The target is the histidine triad nucleotide-binding protein from Candidatus Terrybacteria.

Target sequence: MACLFCRIARKETDTEIIAEVSEAVAFRDIQPKAPIHILIVPRRHLSSLADTTARDRELLGTLLDFSREVAASLGLQDRGYKVAINVGRGGGQVIEHLHLHLLGGWQQGPGTLDV

Starting antibody Fv, numbered sequentially along each chain: VH: DVQLQESGPSLVKPSQTLSLTCSVTGDPISSEFWSWIRKFPGNRLEYMGYVAEYRLRFYNPSLKSRISITRDTSKNQYYLDLNSVTTEDTATYYCANQPLDYWGQGTLVTVSA VL: DIVLTQSPATLSVTPGNSVSLSCRASQSIYDFLHWYQQKSHESPRLLIKYANERESGIPSRFSGSGSGTDFTLSINSVETEDFGMYFCQQSYSIPPTFGGGTKLEIK

Structure prediction before any mutation:
């Protein structure tokens, strides 16, 4: 079975890509946990953060820079936002493709947040 | 304090490319995005697109492949190119930062034979 | 694209009276709604951000309210300098979109 996030990054689904760079795509979570809940996903398949090596350093930096610009494009730079990475089952990762959660848009902050 | 100024031709012929320049001065510490917006006769505003400092850019699908937004950081300038214009592209064009709190004064561009 | 519908299209008022301008979104945009004023021959000026946060330097007679799909800009005791166009704009979804405007004019 093909990885869902790989298919989304290749634009093989109906998912709207709201932003992209050559290495990554951004799209909205279908079950958002915040007013803004974006998934930042590398096009290359890496199962989790735990499966990265020093060879992946530039990609990881790109994901963070891309997340910052996506947040700014949605007006979150002043109000603030949270970037989270779930790692493995114990960290709450459900889809085995590295992804970052970009969450924001709260007036009062996130409180207790499960992503 | 950020200031933006649009410049370019006020008259462009159909099928040509409309090219505008936005000159930015001051210290836009909080702004990483430069946007183009246009206002048609009849007061309809349309967000055209942006270019960001790192790599992010966006072009409104309504403009499809006709639009290009570029920058020259050495001149602190941003550019709009809109290809294959028609009379329906007649509008006042503004540059602005994201989140649209600093706007240029606007420049009217008329597309006419 | 998210459609913003502003009403009324034109609002005539005697200076000193108060008015309310409406903006309705085609889907929930939470509080990602901003209000602009544009006077003749000027560029748009940000008045209210995030539905109810007055921008620095904007007179206290301007206030905003609402969330979700229904938003209101209120101007208490309209002054002669307030006449012009008012636009709402959403930043929840890309592309950002604008309402069609309300013209505030002297009665």
């Amino acid at each position: 079975m093909a990885c869902l996030f790989c298919r989304i990054a290749r634009k093989e689904t109906d998912t709207e890509i709201i932003a992209e760079v050559s290495e990554a795509v951004a799209f909205r979570d279908i079950q958002p946990k915040a007013p803004i809940h974006i998934l930042i996903v590398p096009r290359r398949h890496l199962s989790s953060l735990a499966d990265t090596t020093a060879r992946d350093r530039e990609l990881l930096g790109t994901l963070l820079d891309f997340s910052r610009e996506v947040a700014a494009s949605l007006g979150l730079q002043d109000r603030g936002y949270k970037v989270a990475i779930n790692v493995g089952r114990g960290g709450g990762q459900v889809i085995e493709h590295l992804h970052l959660h970009l969450l924001g848009g709260w007036q009062q902050g996130p409180g207790t947040l499960d992503v | 304090d950020v200031q933006l100024q649009e410049s370019g031709p006020s008259l462009v012929k159909p099928s040509q490319t409309l090219s505008l320049t936005c000159s930015v001065t001051g210290d836009p510490i909080s702004s990483e995005f430069w946007s183009w917006i246009r206002k048609f006769p009849g007061n309809r505003l349309e967000y055209m697109g942006y270019v960001a400092e790192y790599r992010l850019r966006f072009y409104n699908p309504s403009l499809k492949s006709r639009i290009s937004i570029t920058r020259d950081t050495s001149k602190n300038q941003y550019y709009l190119d809109l290809n294959s214009v028609t009379t329906e592209d007649t509008a006042t064009y503004y540059c602005a930062n994201q989140p649209l709190d600093y706007w240029g004064q606007g420049t009217l561009v008329t597309v006419s034979a | 694209d998210i459609v913003l519908t502003q009403s009324p299209a034109t609002l005539s008022v005697t200076p000193g009276n108060s008015v309310s301008l409406s903006c309705r979104a085609s889907q929930s945009i939470y509080d990602f709604l901003h209000w602009y004023q544009q006077k003749s021959h000027e560029s748009p000026r940000l008045l209210i951000k995030y539905a109810n946060e007055r921008e620095s330097g904007i007179p206290s007679r301007f206030s905003g309210s609402g969330s979700g799909t229904d938003f209101t800009l209120s101007i208490n005791s309209v002054e002669t300098e307030d006449f012009g166009m008012y636009f709402c704009q959403q930043s929840y979804s890309i592309p950002p979109t604008f309402g069609g405007g309300t013209k505030l004019e002297i009665k």

All structures and binding outcomes here are computed predictions, not measurements.

## Step 1

Heavy-chain Leu56 rests against target Ala19, Phe66, Glu69 and Val70, light-chain Ile94 meets target Leu74, and heavy-chain Ser30 has no steady contact. Are heavy-chain Ser30Asp and Leu56His with light-chain Ile94Phe positive, negative or null for predicted affinity?

Result: Strongly negative, most likely. No reliable complex emerges. Polar histidine may suit Leu56's largely hydrophobic surroundings poorly, though any of the edits could be responsible.

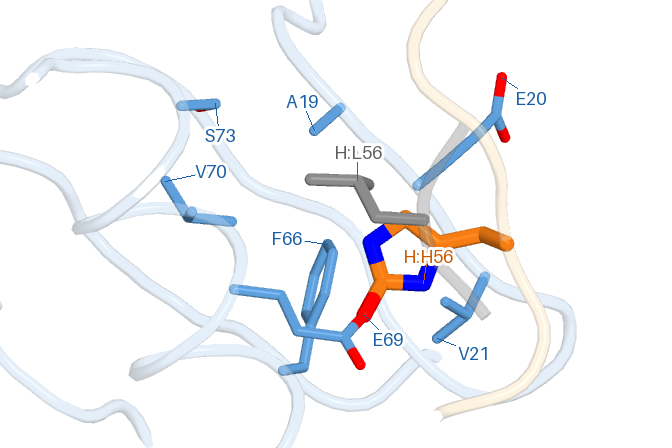
Heavy-chain Leu56His near target Ala19, Phe66, Glu69 and Val70, with the old side chain gray, the new one orange and target residues blue. These views use one predicted model apiece and draw its polar contacts as dashes; a bond that most other predictions lack is treated as absent in the text.

## Step 2

Light-chain Tyr30 lies against target Pro35, and light-chain Ser91 grazes target Leu74. Would Tyr30Arg and Ser91Asp strengthen the modeled grip?

Result: No, it weakens sharply, leaving no dependable binding orientation. Placing charges beside nonpolar residues may be the cost.

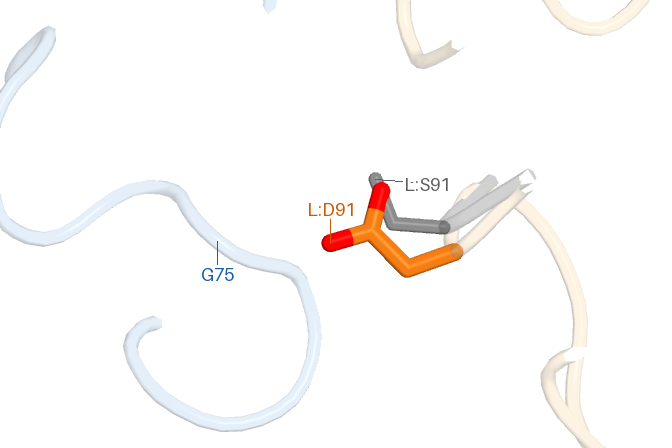
Light-chain Ser91Asp near target Gly75, with the variant overlaid on the parent's pose.

## Step 3

Heavy-chain Glu32 forms a salt bridge with target Arg68, and heavy-chain Leu56 occupies its hydrophobic patch. Light-chain Tyr92 touches target Arg28, Pro35 and Ile36. Would heavy-chain Glu32Asp and Leu56Ile with light-chain Tyr92Leu likely compromise the hold?

Result: Yes, the predicted hold suffers badly. With no trustworthy structure the cause is unclear, but losing Tyr92's ring is one candidate.

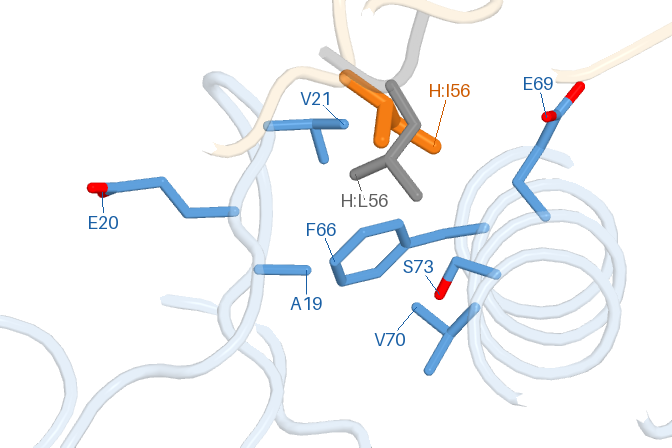
Heavy-chain Leu56Ile near target Ala19, Phe66, Glu69 and Val70.

## Step 4

In the heavy chain, Tyr50 leans on target Ser73, Leu56 sits by target Phe66, and Pro99 brushes target Gln77. How would you rate Tyr50His, Leu56Val and Pro99Val for predicted affinity?

Result: Null, most likely, so the parent sequence stays. His50 hydrogen-bonds to target Ser73, and Val99 makes no lasting contact. Val56 keeps target Phe66 and Glu69 but loses Ala19 and Val70. Gains and losses may cancel.

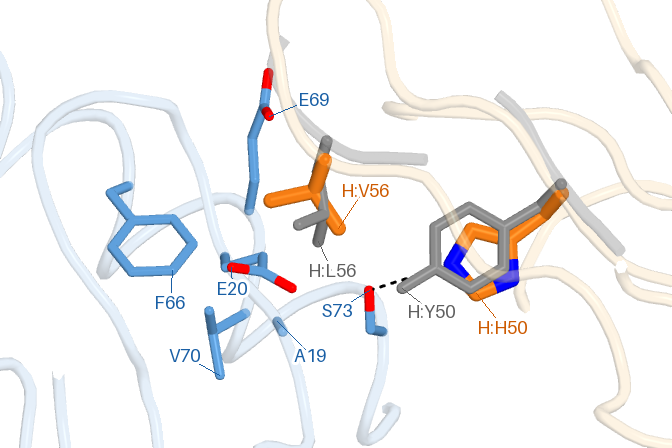
Heavy-chain Leu56Val and Tyr50His near target Phe66, Glu69 and Ser73.

## Step 5

Heavy-chain Glu32 pairs with target Arg68, while heavy-chain Glu53 only skims target Glu69. Would Glu32Ser and Glu53Met strengthen the grip?

Result: No, predicted binding stays roughly where it was, and neither edit is kept. The salt bridge disappears, but Met53 settles against target Arg68 and Glu69, perhaps compensating.

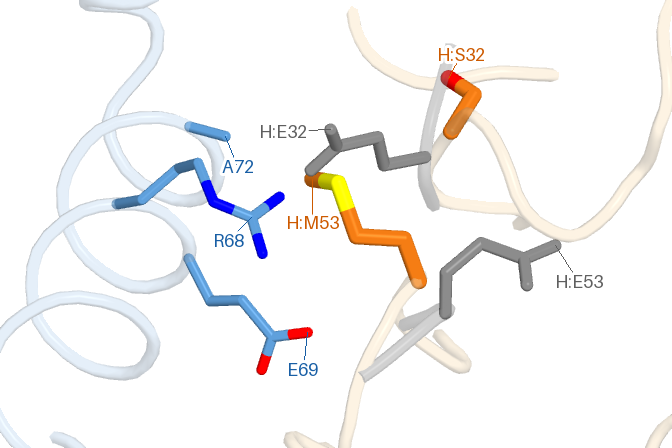
Heavy-chain Glu53Met and Glu32Ser near target Arg68, Glu69 and Ala72.

## Step 6

In the heavy chain, Phe33 covers target Glu69, Ala72 and Ser73, Glu53 grazes Glu69, and Arg57 has no steady partner. Would Phe33Val, Glu53Met and Arg57Lys likely compromise the hold?

Result: Unlikely; the hold would probably tighten, and all three enter the parent sequence. Val33 retains only target Ala72, Met53 scarcely reaches Glu69, and Lys57 stays free. Heavy-chain Ala52 now meets target Glu69, and light-chain Glu53 pairs with target Arg79. Less bulk and less charge repulsion may let the antibody seat better.

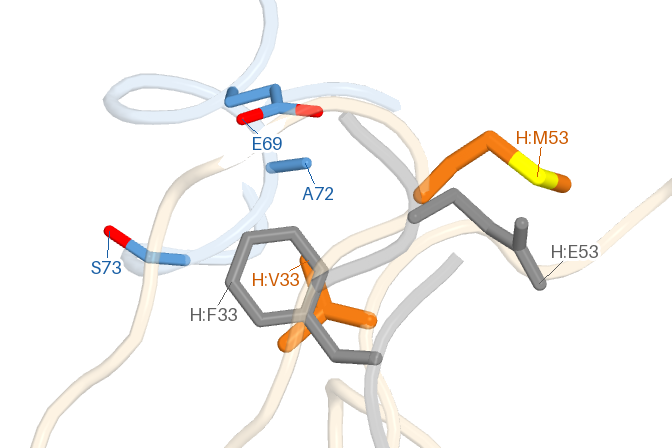
Heavy-chain Phe33Val and Glu53Met near target Glu69, Ala72 and Ser73.

## Step 7

Heavy-chain Tyr54 contacts target Asp65 and Glu69, heavy-chain Arg55 engages target Val21, Ser22, Glu23 and Glu69, and light-chain Tyr92 holds target Arg28 and Ile36. Are heavy-chain Tyr54His and Arg55Lys with light-chain Tyr92Asn positive, negative or null for predicted affinity?

Result: Very negative, most likely, with no convincing complex. Shrinking three interface side chains together may remove too much support.

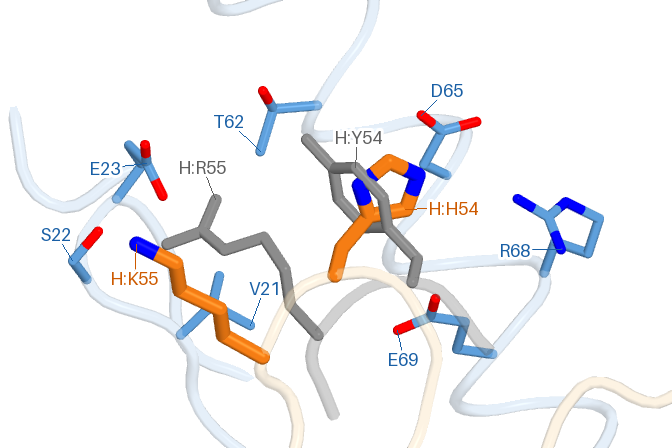
Heavy-chain Tyr54His and Arg55Lys near target Glu23, Asp65 and Glu69.

## Step 8

Heavy-chain Glu32 still pairs with target Arg68, and light-chain Phe32 touches target Ile36, Leu76 and Gly105. Would heavy-chain Glu32Ser and light-chain Phe32Leu strengthen the grip?

Result: Yes, predicted binding strengthens, and both carry forward. Ser32 has no steady contact and Leu32 keeps only target Ile36, which hardly explains a gain. Heavy-chain Met53, however, now lies along target Arg68, Glu69 and Ala72, possibly using the vacated room.

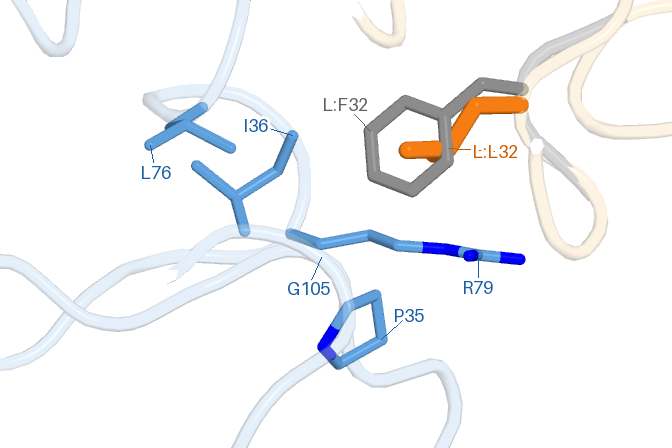
Light-chain Phe32Leu near target Ile36, Leu76 and Gly105.

## Step 9

Heavy-chain Tyr54 contacts target Asp65, Arg68 and Glu69, while light-chain Pro96 has no regular partner. Would heavy-chain Tyr54Arg and light-chain Pro96Phe likely compromise the hold?

Result: Unlikely; the modeled hold tightens, and both join the parent sequence. Arg54 forms a salt bridge with target Asp65, and Phe96 reaches target Leu74. Matching an acidic residue and covering a hydrophobic one could each help.

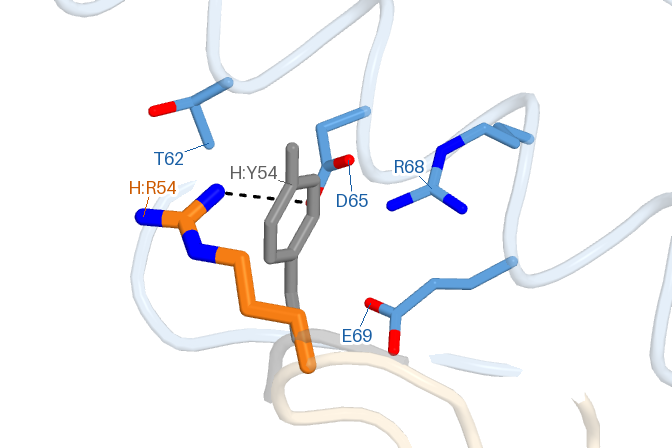
Heavy-chain Tyr54Arg near target Asp65, Arg68 and Glu69.

## Step 10

Heavy-chain Tyr50 rests on target Ser73, and heavy-chain Arg55 contacts target Val21, Glu23 and Glu69. How would you rate Tyr50Asn and Arg55Lys for predicted affinity?

Result: Negative, most likely. Asn50 hydrogen-bonds to target Ser73, but Lys55 loses Val21 and the Glu23 salt bridge, and only grazes Glu69. Lysine may be an imperfect substitute for arginine's longer, broader side chain.

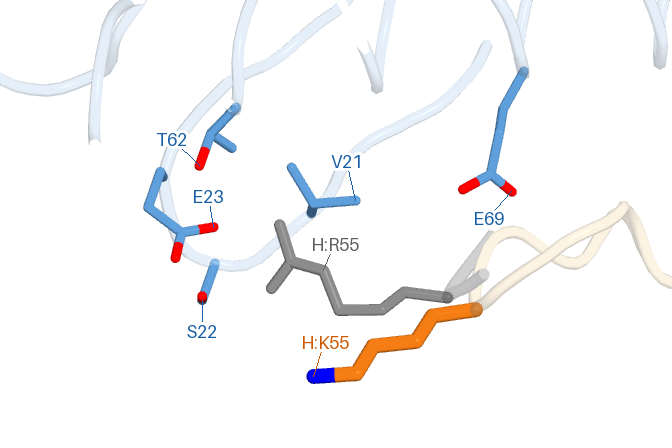
Heavy-chain Arg55Lys near target Val21, Glu23 and Glu69.

## Step 11

Heavy-chain Met53 spans target Arg68, Glu69 and Ala72, and heavy-chain Arg54 pairs with target Asp65. Would Met53Leu and Arg54Ser strengthen the grip?

Result: No, the predicted grip weakens. Leu53 loses target Ala72 and a backbone hydrogen bond with Glu69, while Ser54 trades the salt bridge for hydrogen bonds. Branched leucine may follow this helix less well than flexible methionine.

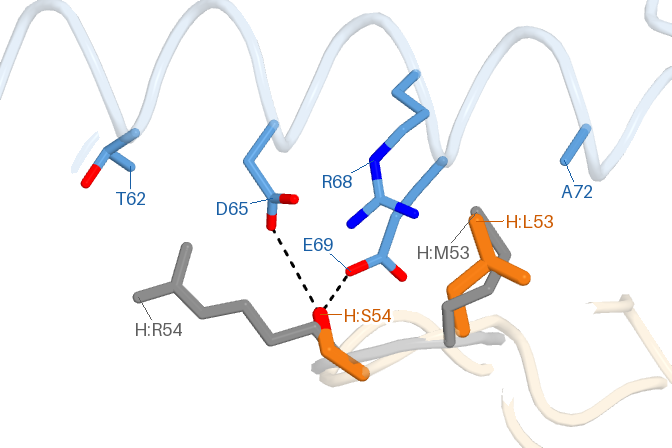
Heavy-chain Met53Leu and Arg54Ser near target Asp65, Arg68, Glu69 and Ala72.

## Step 12

Heavy-chain Arg54 pairs with target Asp65. Light-chain Tyr92 lies against target Arg28 and Ile36, hydrogen-bonding to Arg28. Would heavy-chain Arg54Thr and light-chain Tyr92Phe likely compromise the hold?

Result: Unlikely; the hold probably stays the same, and the parent sequence stands. Thr54 hydrogen-bonds to target Asp65 and Arg68, while Phe92 preserves the packing and backbone hydrogen bond. Neither the charge nor the tyrosine hydroxyl appears essential.

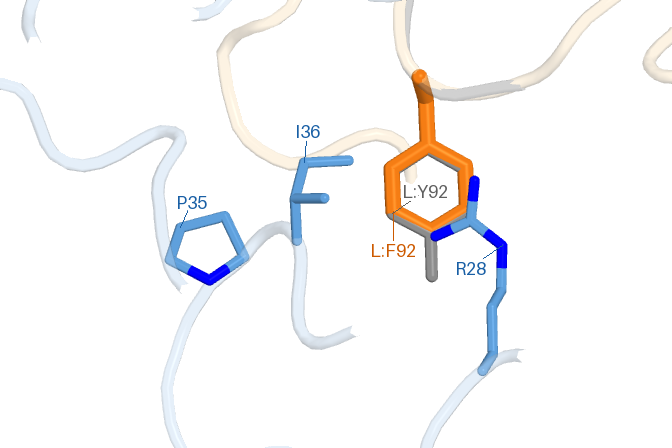
Light-chain Tyr92Phe near target Arg28, Pro35 and Ile36.

## Step 13

Heavy-chain Arg55 contacts target Val21 and Glu23, heavy-chain Leu56 fills its patch, and light-chain Tyr50 meets target Asp78 and Arg79. Are heavy-chain Arg55Lys and Leu56Thr with light-chain Tyr50Arg positive, negative or null for predicted affinity?

Result: Heavily negative, most likely. Lys55 keeps target Glu23 but loses Val21, and Thr56 loses Ala19 and Val70. Arg50 pairs with target Asp78 but sits close to positive Arg79. Repulsion and thinner packing probably both contribute.

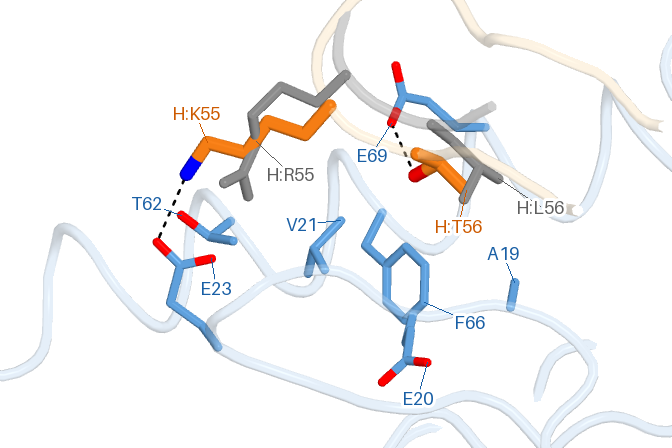
Heavy-chain Leu56Thr and Arg55Lys near target Ala19, Val21, Glu23 and Phe66.

## Step 14

Heavy-chain Tyr50 touches target Ser73, and light-chain Leu32 touches target Ile36. Would heavy-chain Tyr50Leu and light-chain Leu32Ala strengthen the grip?

Result: No, computed binding weakens. Leu50 still meets target Ser73, but Ala32 seems too short for Ile36. Light-chain Lys49 and Tyr50 also lose their bonds to target Asp78.

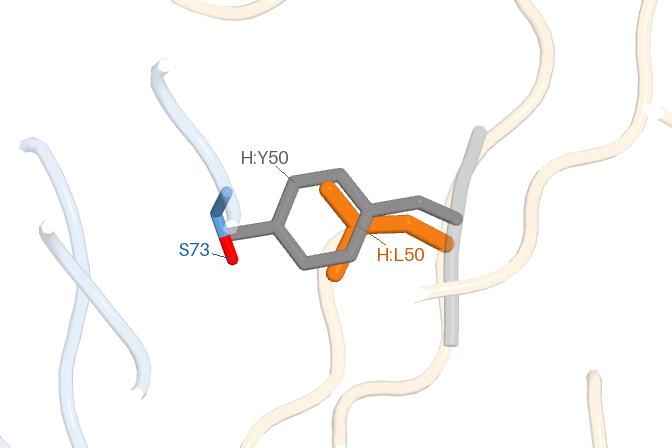
Heavy-chain Tyr50Leu near target Ser73.

## Step 15

Heavy-chain Leu56 sits among target Ala19, Phe66 and Val70, while light-chain Tyr30 and Leu32 meet target Pro35 and Ile36. Would heavy-chain Leu56Arg with light-chain Tyr30Ala and Leu32Ile likely compromise the hold?

Result: Yes, likely severely, as no credible complex is predicted. A charge in the hydrophobic patch and the loss of Tyr30's ring are both plausible causes.

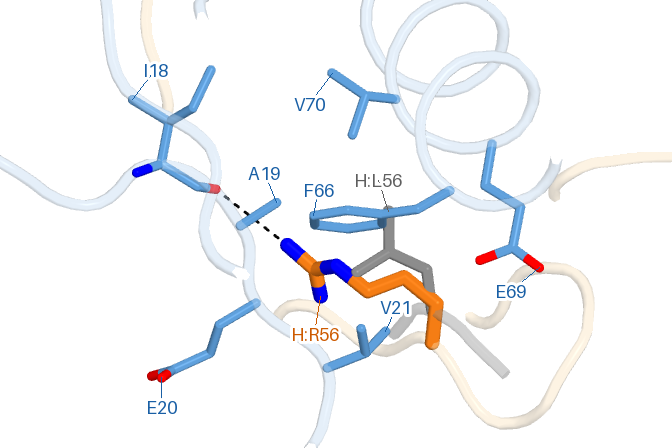
Heavy-chain Leu56Arg near target Ala19, Phe66, Glu69 and Val70.

## The final design

The best design comes from step 9 and is predicted to bind far better than the start. It carries heavy-chain Glu32Ser, Phe33Val, Glu53Met, Tyr54Arg and Arg57Lys, plus light-chain Phe32Leu and Pro96Phe.

Final sequence: VH: DVQLQESGPSLVKPSQTLSLTCSVTGDPISSSVWSWIRKFPGNRLEYMGYVAMRRLKFYNPSLKSRISITRDTSKNQYYLDLNSVTTEDTATYYCANQPLDYWGQGTLVTVSA VL: DIVLTQSPATLSVTPGNSVSLSCRASQSIYDLLHWYQQKSHESPRLLIKYANERESGIPSRFSGSGSGTDFTLSINSVETEDFGMYFCQQSYSIPFTFGGGTKLEIK

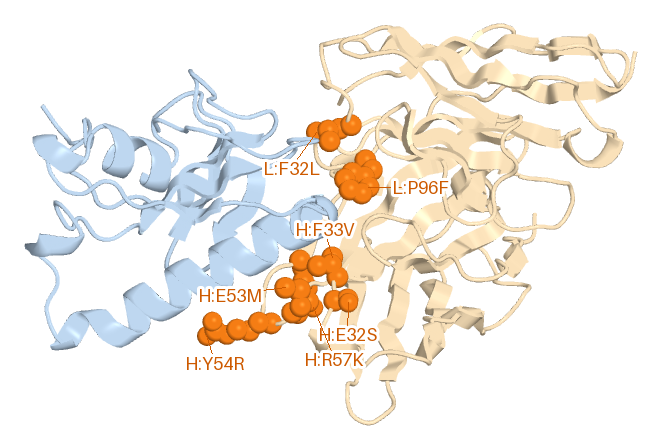
The final complex, with the target pale blue, the binder pale orange and side chains that differ from the start as orange spheres.

## What the target wants

Since no edit is tested alone, these preferences are inferences. The predictions favor heavy-chain residues 53 to 56 hydrogen-bonding through their backbone to target Glu69. They favor methionine at 53, arginine or threonine at 54 facing target Asp65, arginine at 55 facing Glu23, and leucine at 56 against Phe66, with valine tolerated. Smaller side chains suit heavy-chain 32 and 33.

On the light chain, they favor rings at 30 and 92 near target Pro35 and Arg28, leucine at 32 against Ile36, and phenylalanine at 96 joining Ile94 on Leu74. Light-chain Asp31, Lys49, Tyr50 and Glu53 complement target Asp78 and Arg79.

The predictions disfavor variants with polar or charged residues at heavy-chain 56, lysine at heavy-chain 55, arginine at light-chain 50, alanine at light-chain 32, or no ring at light-chain 30 or 92.